Substitutions in a minibinder for a bacterial mannose-6-phosphate isomerase

The starting design is a 68-residue helical minibinder that lays its first and third helices across a face of bacterial mannose-6-phosphate isomerase made mostly of strands. Structures and binding outcomes alike come from computer models, and none has been measured.

Target sequence: MEHDVRPWGEYWVLGNASTHKVKRILVNPGGRLSLQYHFKRSEVWTIIEGIGTITINNNIQDYCPGQVAQIPQGAHHRIENKTNNPLIFIEVQYGTYFGEDDIVRVEDDYNRK

Starting design: MTEEDRMFRALVGPMVRVSEDPSADVIREMEREVRPQRRYARRSGSEAARIFLAVGELVLREAKRRRQ

Computed backbone of the complex, before any changes:
């Protein structure tokens, strides 16, 4: 199982197929992902544990376990853990291409390329 | 196409629909889609299948809670 560590937490790749890619993502207390968008995929985020503050374009909303956020292709999006507990969610990517080079980071707390 | 791919494709749509509209009809649709995936997950050695089933079950439980 593919596993990667990032400044805000870590993720595991649970499935990787031609039509979709599935990750389990852990966001540390106080962590947030970059505000980003991508051209070639859409995503569905399902909260498993904790509370995620999710930005999708101009909308910011809290999501709790069992709630689902749909991220259309091209939408600016970010998830943040504003709590003192772990945030765990499942990210499902679907579209034509899932490479990391399709990601455009608009705001990045960790000054990545 | 693998069985995991079929499971994933079968559940993502219903999960989105029931989270947006937890009406009885949409919940029943989700329940119909989950049922065969329980059988696959029980027989499978795939950690991914077990986790994804658990996700679907959680979404369904939350939708039922919201309907109350």
């Amino acid at each position: 199982m593919e596993h990667d560590v990032r400044p805000w937490g870590e993720y595991w790749v649970l499935g990787n197929a031609s039509t979709h890619k599935v990750k389990r993502i852990l966001v540390n207390p106080g962590g947030r992902l970059s505000l980003q968008y991508h051209f070639k995929r859409s995503e569905v985020w399902t909260i498993i544990e904790g509370i995620g503050t999710i930005t999708i374009n101009n909308n910011i909303q809290d999501y709790c376990p069992g709630q689902v956020a749909q991220i259309p292709q091209g939408a600016h999006h970010r998830i943040e853990n504003k709590t003192n507990n772990p945030l765990i969610f499942i990210e499902v990517q679907y579209g034509t291409y899932f490479g990391e080079d399709d990601i455009v980071r608009v705001e990045d707390d960790y000054n990545r390329k | 196409m693998t069985e995991e791919d079929r499971m994933f494709r079968a559940l993502v749509g219903p999960m989105v629909r029931v989270s947006e509209d937890p009406s009885a009809d949409v919940i029943r649709e989700m329940e119909r889609e989950v049922r065969p995936q329980r059988r696959y997950a029980r027989r499978s050695g795939s950690e991914a299948a077990r986790i994804f089933l658990a996700v679907g079950e959680l979404v369904l439980r939350e939708a039922k809670r919201r309907r109350q």

On helix 1, D5 hydrogen-bonds to target H20, and F8 rests against target H20, V22 and V92. Binder V12, V16 and S19 meet target V92, V44 and V68, respectively. On helix 3, A48 and I51 share target L14, V55 covers target T46, I48 and I90, and L58 reaches target I48, P65 and G66. Binder V59 and E62 also touch that glycine, with V59 extending to target V68.

Each candidate is made from the working design, the best so far, and is compared with it.

1. The first candidate is S19E/I51L, and predicted binding holds about level. E19 keeps the serine's contact with target V68, hydrogen-bonds to its backbone and reaches target Q67. L51 adds target I90 to L14. Meanwhile, binder V12, V16 and V55 lose touch with target V92, V44 and I48, respectively, so gains and losses may cancel. The starting design stays.

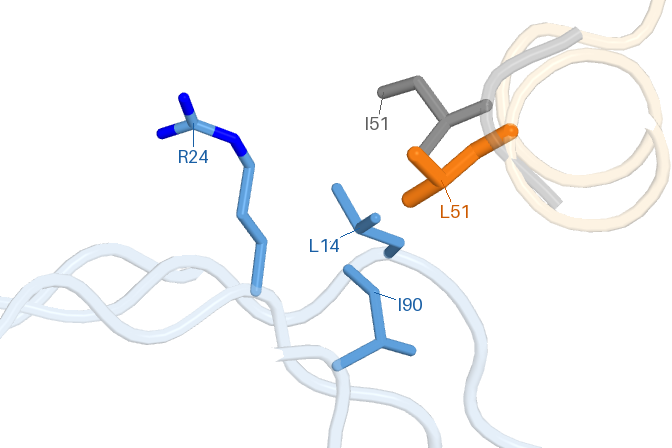
I51L beside target L14, R24 and I90, with the old side chain gray, the new one orange and target residues blue. The close-ups each come from a single predicted structure, whose polar contacts are dashed; a bond that most other predictions lack is treated as absent in the text.

2. It would seem that F8K/E47G leaves predicted affinity lower. F8 lies on target H20, V22 and V92, whereas E47 only grazes target M1. The variant cannot be placed reliably, so its contacts are unknown. Lysine could bring charge onto a largely nonpolar patch, and glycine could loosen helix 3; either might be responsible.

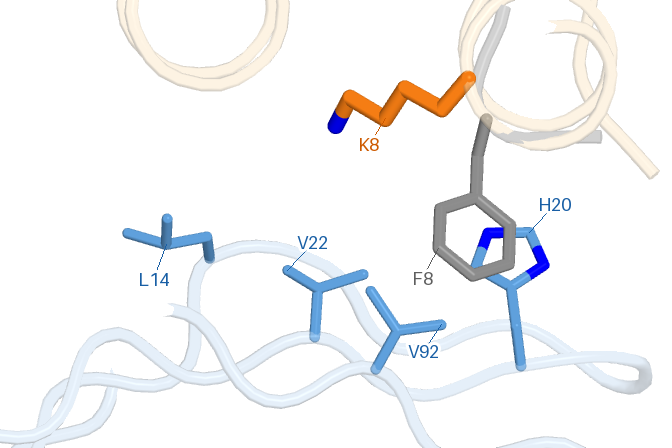
F8K laid onto the earlier design's pose, near target L14, H20, V22 and V92.

3. Seemingly, I51N has lower predicted affinity than the working design. Isoleucine rests against target L14, but with asparagine no trustworthy arrangement emerges. A polar amide is probably a poor partner for a leucine side chain, which offers it no hydrogen bonds.

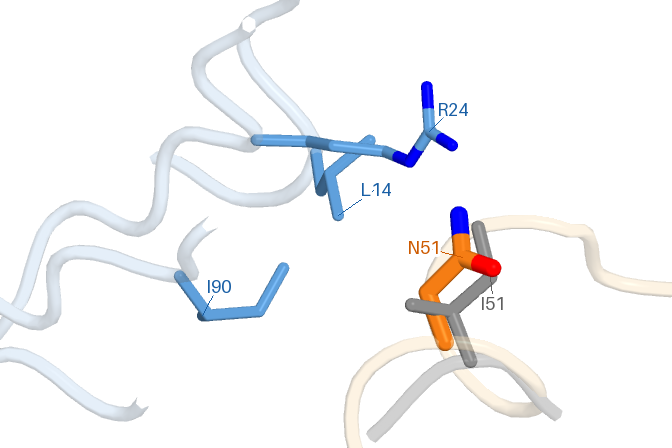
I51N with target L14, R24 and I90.

4. Next comes D5S/L58S, for which modelled binding worsens. The substitutions replace the aspartate bonded to target H20 and the leucine lying over target I48, P65 and G66. The variant's position is uncertain. Serine may be too short for either job, though the pair cannot tell us which matters more.

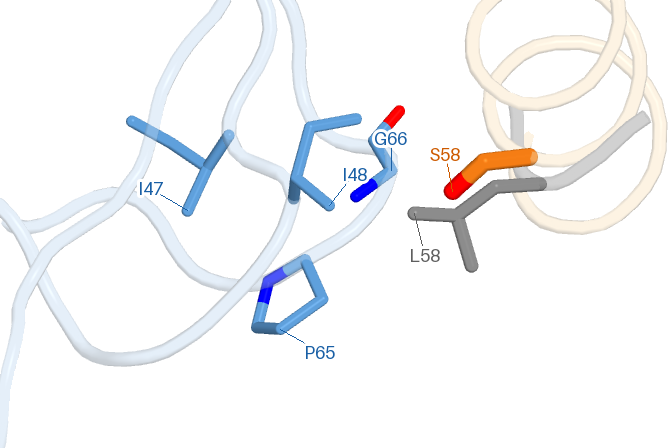
D5S/L58S at binder position 58, with target I47, I48, P65 and G66.

5. L58H appears to leave computed affinity lower. The model finds no dependable fit once histidine takes the leucine's place against target I48, P65 and G66. Histidine has comparable bulk but is flat and polar, which suggests that filling the space is not enough.

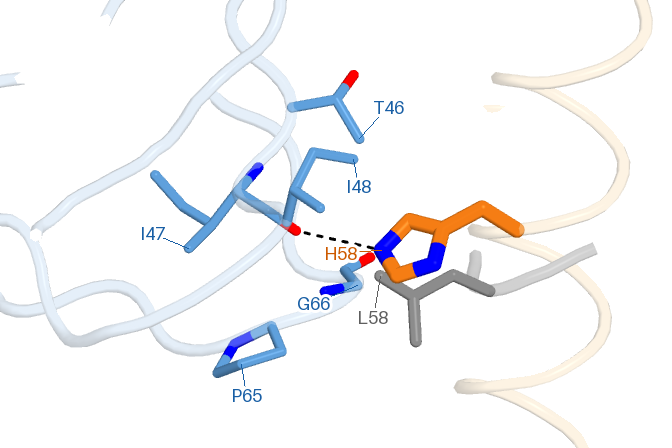
L58H with target T46, I47, I48, P65 and G66.

6. For S19F, expected affinity falls below that of the working design. The small serine sits against target V68, while the phenylalanine variant has no well-defined placement. A ring might seem a natural partner for valine, but it may not fit so near the target's backbone.

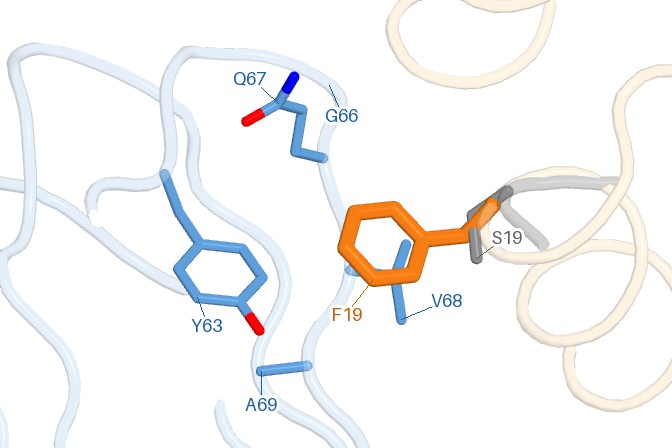
S19F laid onto the earlier design's pose, near target G66, Q67, V68 and A69.

7. With L58N, predicted binding worsens, and the model again fails to settle on a complex. Asparagine branches much as leucine does, but is polar. Together with the histidine result, this suggests that target I48 and P65 favor a hydrocarbon neighbor.

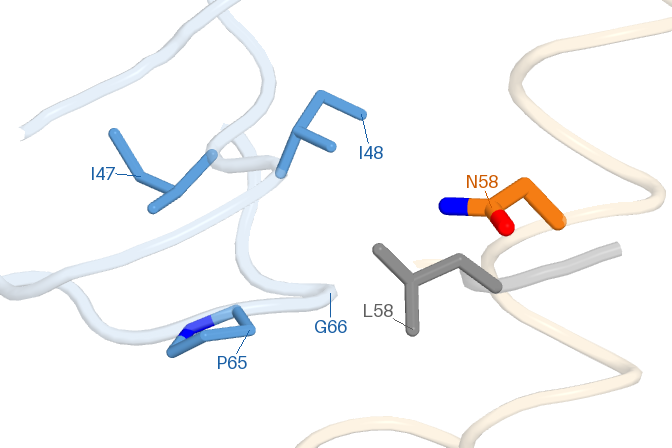
L58N with target I47, I48, P65 and G66.

8. It would seem that E62N leaves predicted affinity far higher. Glutamate simply touches target G66; asparagine keeps that contact and hydrogen-bonds to the backbone of target P65. Its amide can donate to a backbone carbonyl, as a charged carboxylate cannot. The shorter reach and loss of charge may also help. This candidate becomes the working design.

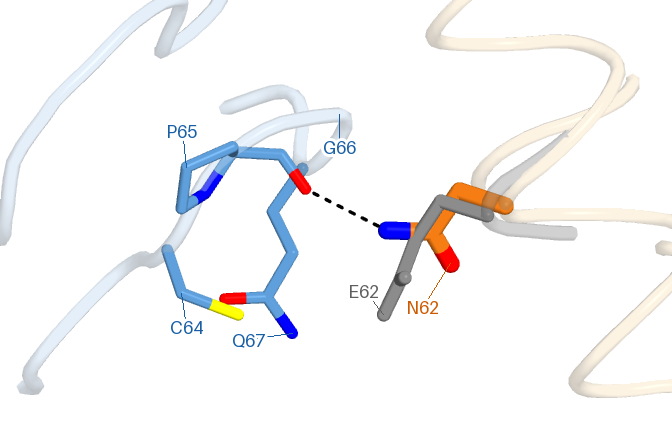
E62N with target C64, P65, G66 and Q67.

9. Against the new working design, A48F has lower computed affinity. Alanine touches target L14, whereas the ring goes to target V22. Binder F8 shifts from V22 to target V92, binder V16 loses target Q70, and binder V59 loses target G66. The added bulk plausibly displaces F8 and unsettles the wider fit.

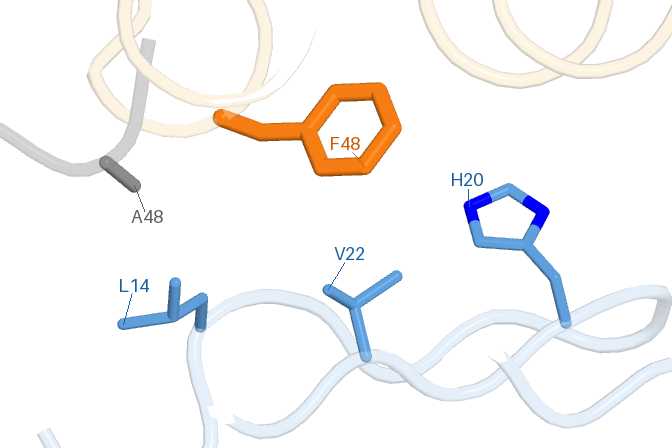
A48F with target L14, H20 and V22.

10. For N62R, modelled binding worsens sharply. Like asparagine, arginine touches target G66 and hydrogen-bonds to the backbone of target P65, so the contacts do not explain the drop. Holding a long, flexible, charged side chain in place may carry a cost.

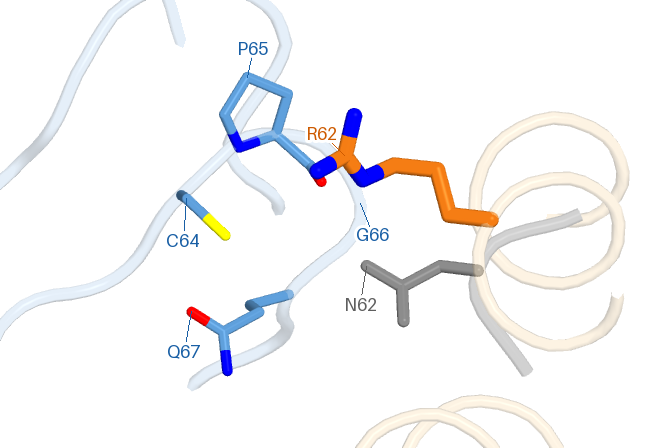
N62R with target C64, P65, G66 and Q67.

11. E20T/F52W seems to leave expected affinity lower. Binder E20 hydrogen-bonds to target Q70, but the shorter threonine makes no lasting contact. W52 meets target I90 and V92 just as F52 does, and binder N62 loses its bond to target P65. The missing bonds could account for the decline, though neither substitution can be singled out.

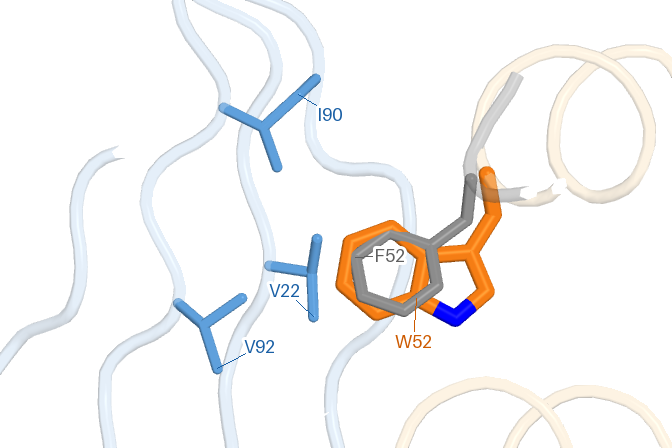
E20T/F52W at binder position 52, with target V22, I90 and V92.

12. The predicted affinity of D5Y/F52H is far below that of the working design, and its placement is unreliable. Tyrosine replaces the carboxylate bonded to target H20 with a large ring, while histidine brings polarity to the site facing target I90 and V92. Either could be a mismatch.

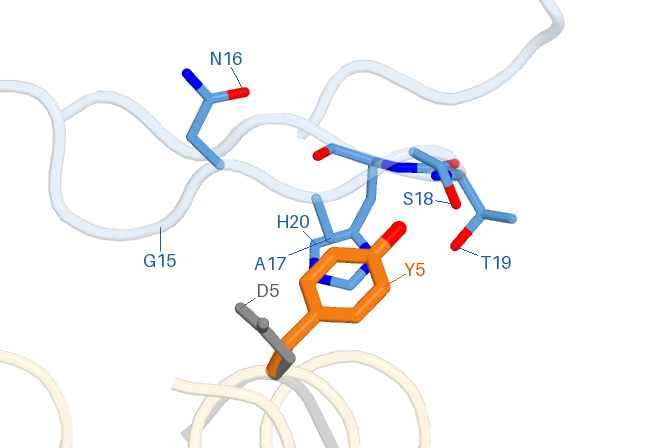
D5Y/F52H at binder position 5, laid onto the earlier design's pose near target A17, T19 and H20.

13. Turning to F8Y/N62S, computed binding worsens greatly. Y8 keeps the phenylalanine's contacts with target H20 and V22 and adds target Y94. S62 still touches target G66 but lacks the bond to target P65, and binder V16 parts from target Q70. Serine may be too short here, although the tyrosine's hydroxyl could also contribute to the loss.

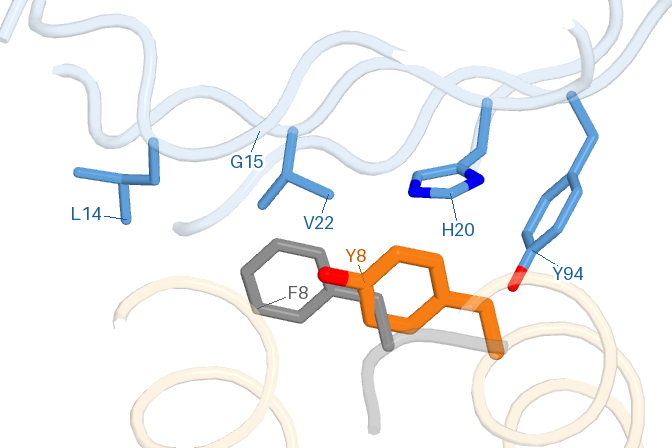
F8Y/N62S at binder position 8, with target L14, H20, V22 and Y94.

14. It would seem that F8W/S19Y leaves predicted affinity far lower. Larger rings replace the residue against target H20 and V22 and the one against target V68, and no convincing complex results. Crowding at position 19 would agree with S19F, but the tryptophan's own effect is unresolved.

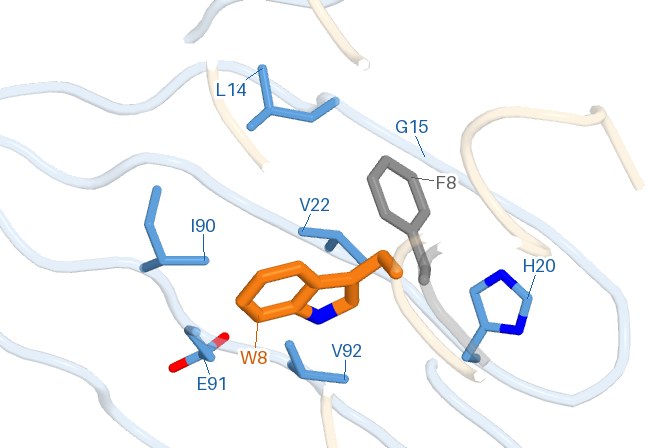
F8W/S19Y at binder position 8, laid onto the earlier design's pose near target L14, H20, V22 and V92.

15. Seemingly, D5L has far lower modelled affinity than the working design, with no clear way of sitting on the target. Leucine resembles aspartate in shape, but its side chain cannot hydrogen-bond to target H20. As the only substitution, it points to the importance of that polar pairing.

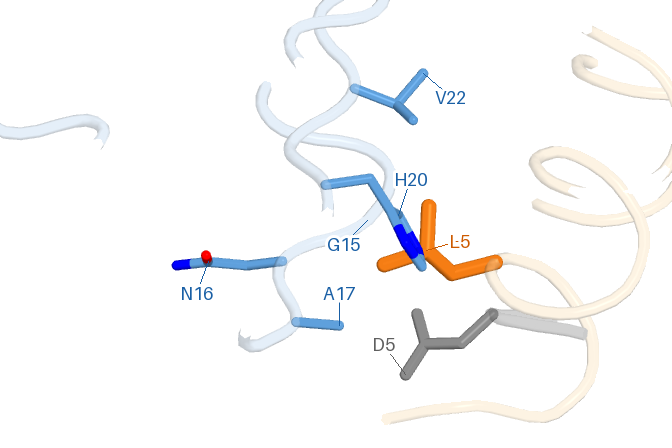
D5L laid onto the earlier design's pose, near target A17, H20 and V22.

16. With S19I, expected binding worsens steeply, and the binder's position is left in doubt. Isoleucine puts a nonpolar branch where serine meets target V68. Since the long glutamate is tolerated alongside I51L, the likelier problem is wide, nonpolar bulk near the target's backbone, rather than length.

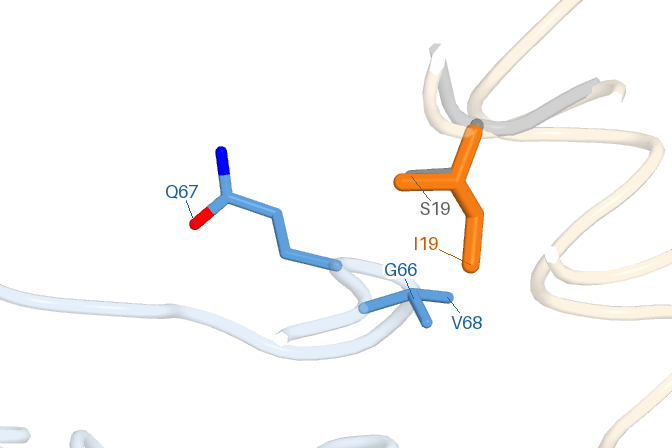
S19I laid onto the earlier design's pose, near target G66, Q67 and V68.

17. S19N/V55A appears to leave predicted affinity far higher. N19 keeps the contact with target V68 and hydrogen-bonds to its backbone, while A55 only brushes target T46, I48 and I90, which valine covers. Binder I51 gains target R24 and binder F52 gains target V22; binder F8 leaves target H20, and binder N62 loses its bond to target P65. The new bond may help, and alanine may let the helices reseat, but their effects cannot be separated. Both substitutions enter the working design.

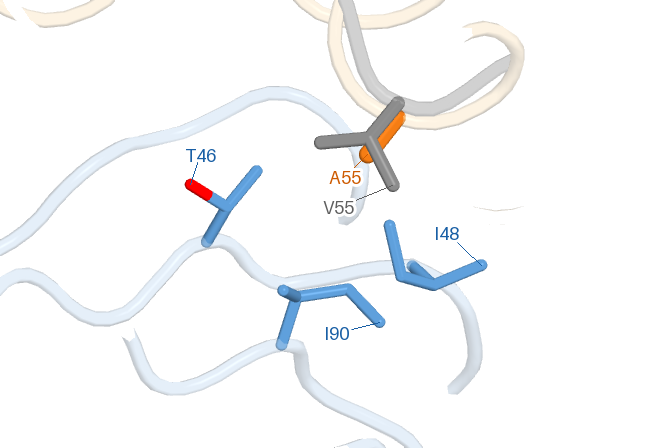
S19N/V55A at binder position 55, with target T46, I48 and I90.

18. For I51A, computed affinity is lower than that of the working design. Isoleucine lies against target L14 and R24, whereas alanine only skims these and target I90. Binder F8 trades target L14 and G15 for H20, and binder V12 loses target V44. Binder E47 now reaches target L14 and binder D5 bonds to target T19, but these gains apparently cannot replace the lost packing.

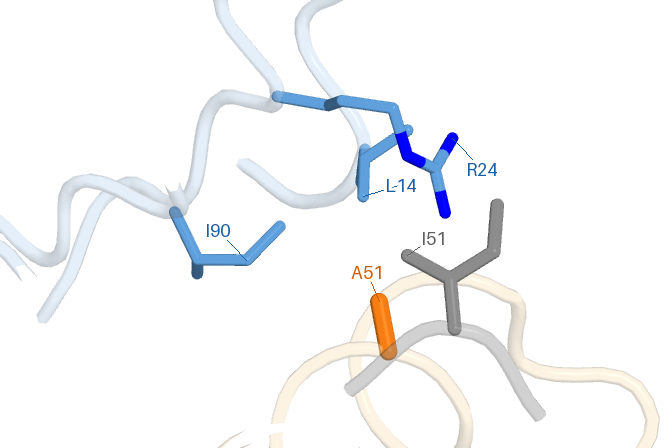
I51A with target L14, R24 and I90.

The best design overall is candidate 17, which carries S19N/V55A/E62N. It is predicted to bind far better than the starting design, and its interface is modelled with confidence.

Final design: MTEEDRMFRALVGPMVRVNEDPSADVIREMEREVRPQRRYARRSGSEAARIFLAAGELVLRNAKRRRQ

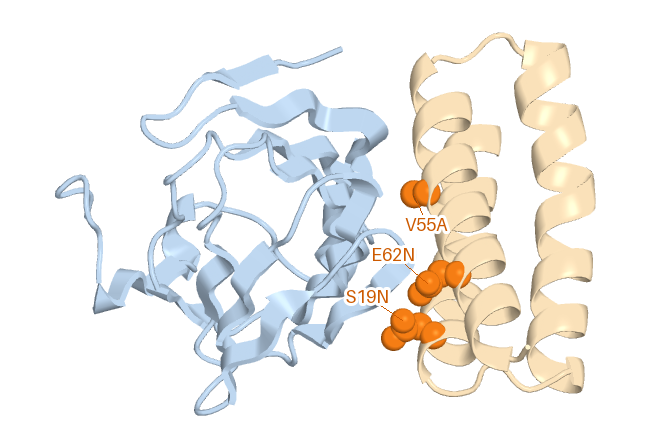
The final complex, with the target pale blue, the binder pale orange and side chains that differ from the start as orange spheres.

For this target, the predictions favor a nonpolar center of well-fitted side chains. Binder I51 against target L14 and R24, and L58 against target I48, P65 and G66, have the clearest support. F8 lies on target L14, G15 and V22, and F52 on target V22, I90 and V92; both are worth keeping, though they are only ever replaced in pairs of substitutions. Binder V12, V16 and V59 extend the packing over target V44, V92 and V68. Alanine is preferred to phenylalanine at position 48, and suits position 55 when accompanied by N19.

Around this center, the predictions favor mostly compact polar residues: D5 bonded to target H20, N19 bonded to the backbone of target V68, and N62 beside target G66. The final design lacks the bond from N62 to target P65, so that bond is not essential to a good prediction. Binder E20 bonds to target Q70 and may help as well.

The predictions argue against polar residues at binder positions 51 and 58, alanine at 51, leucine at 5, rings or isoleucine at 19, a large ring at 48 and arginine at 62.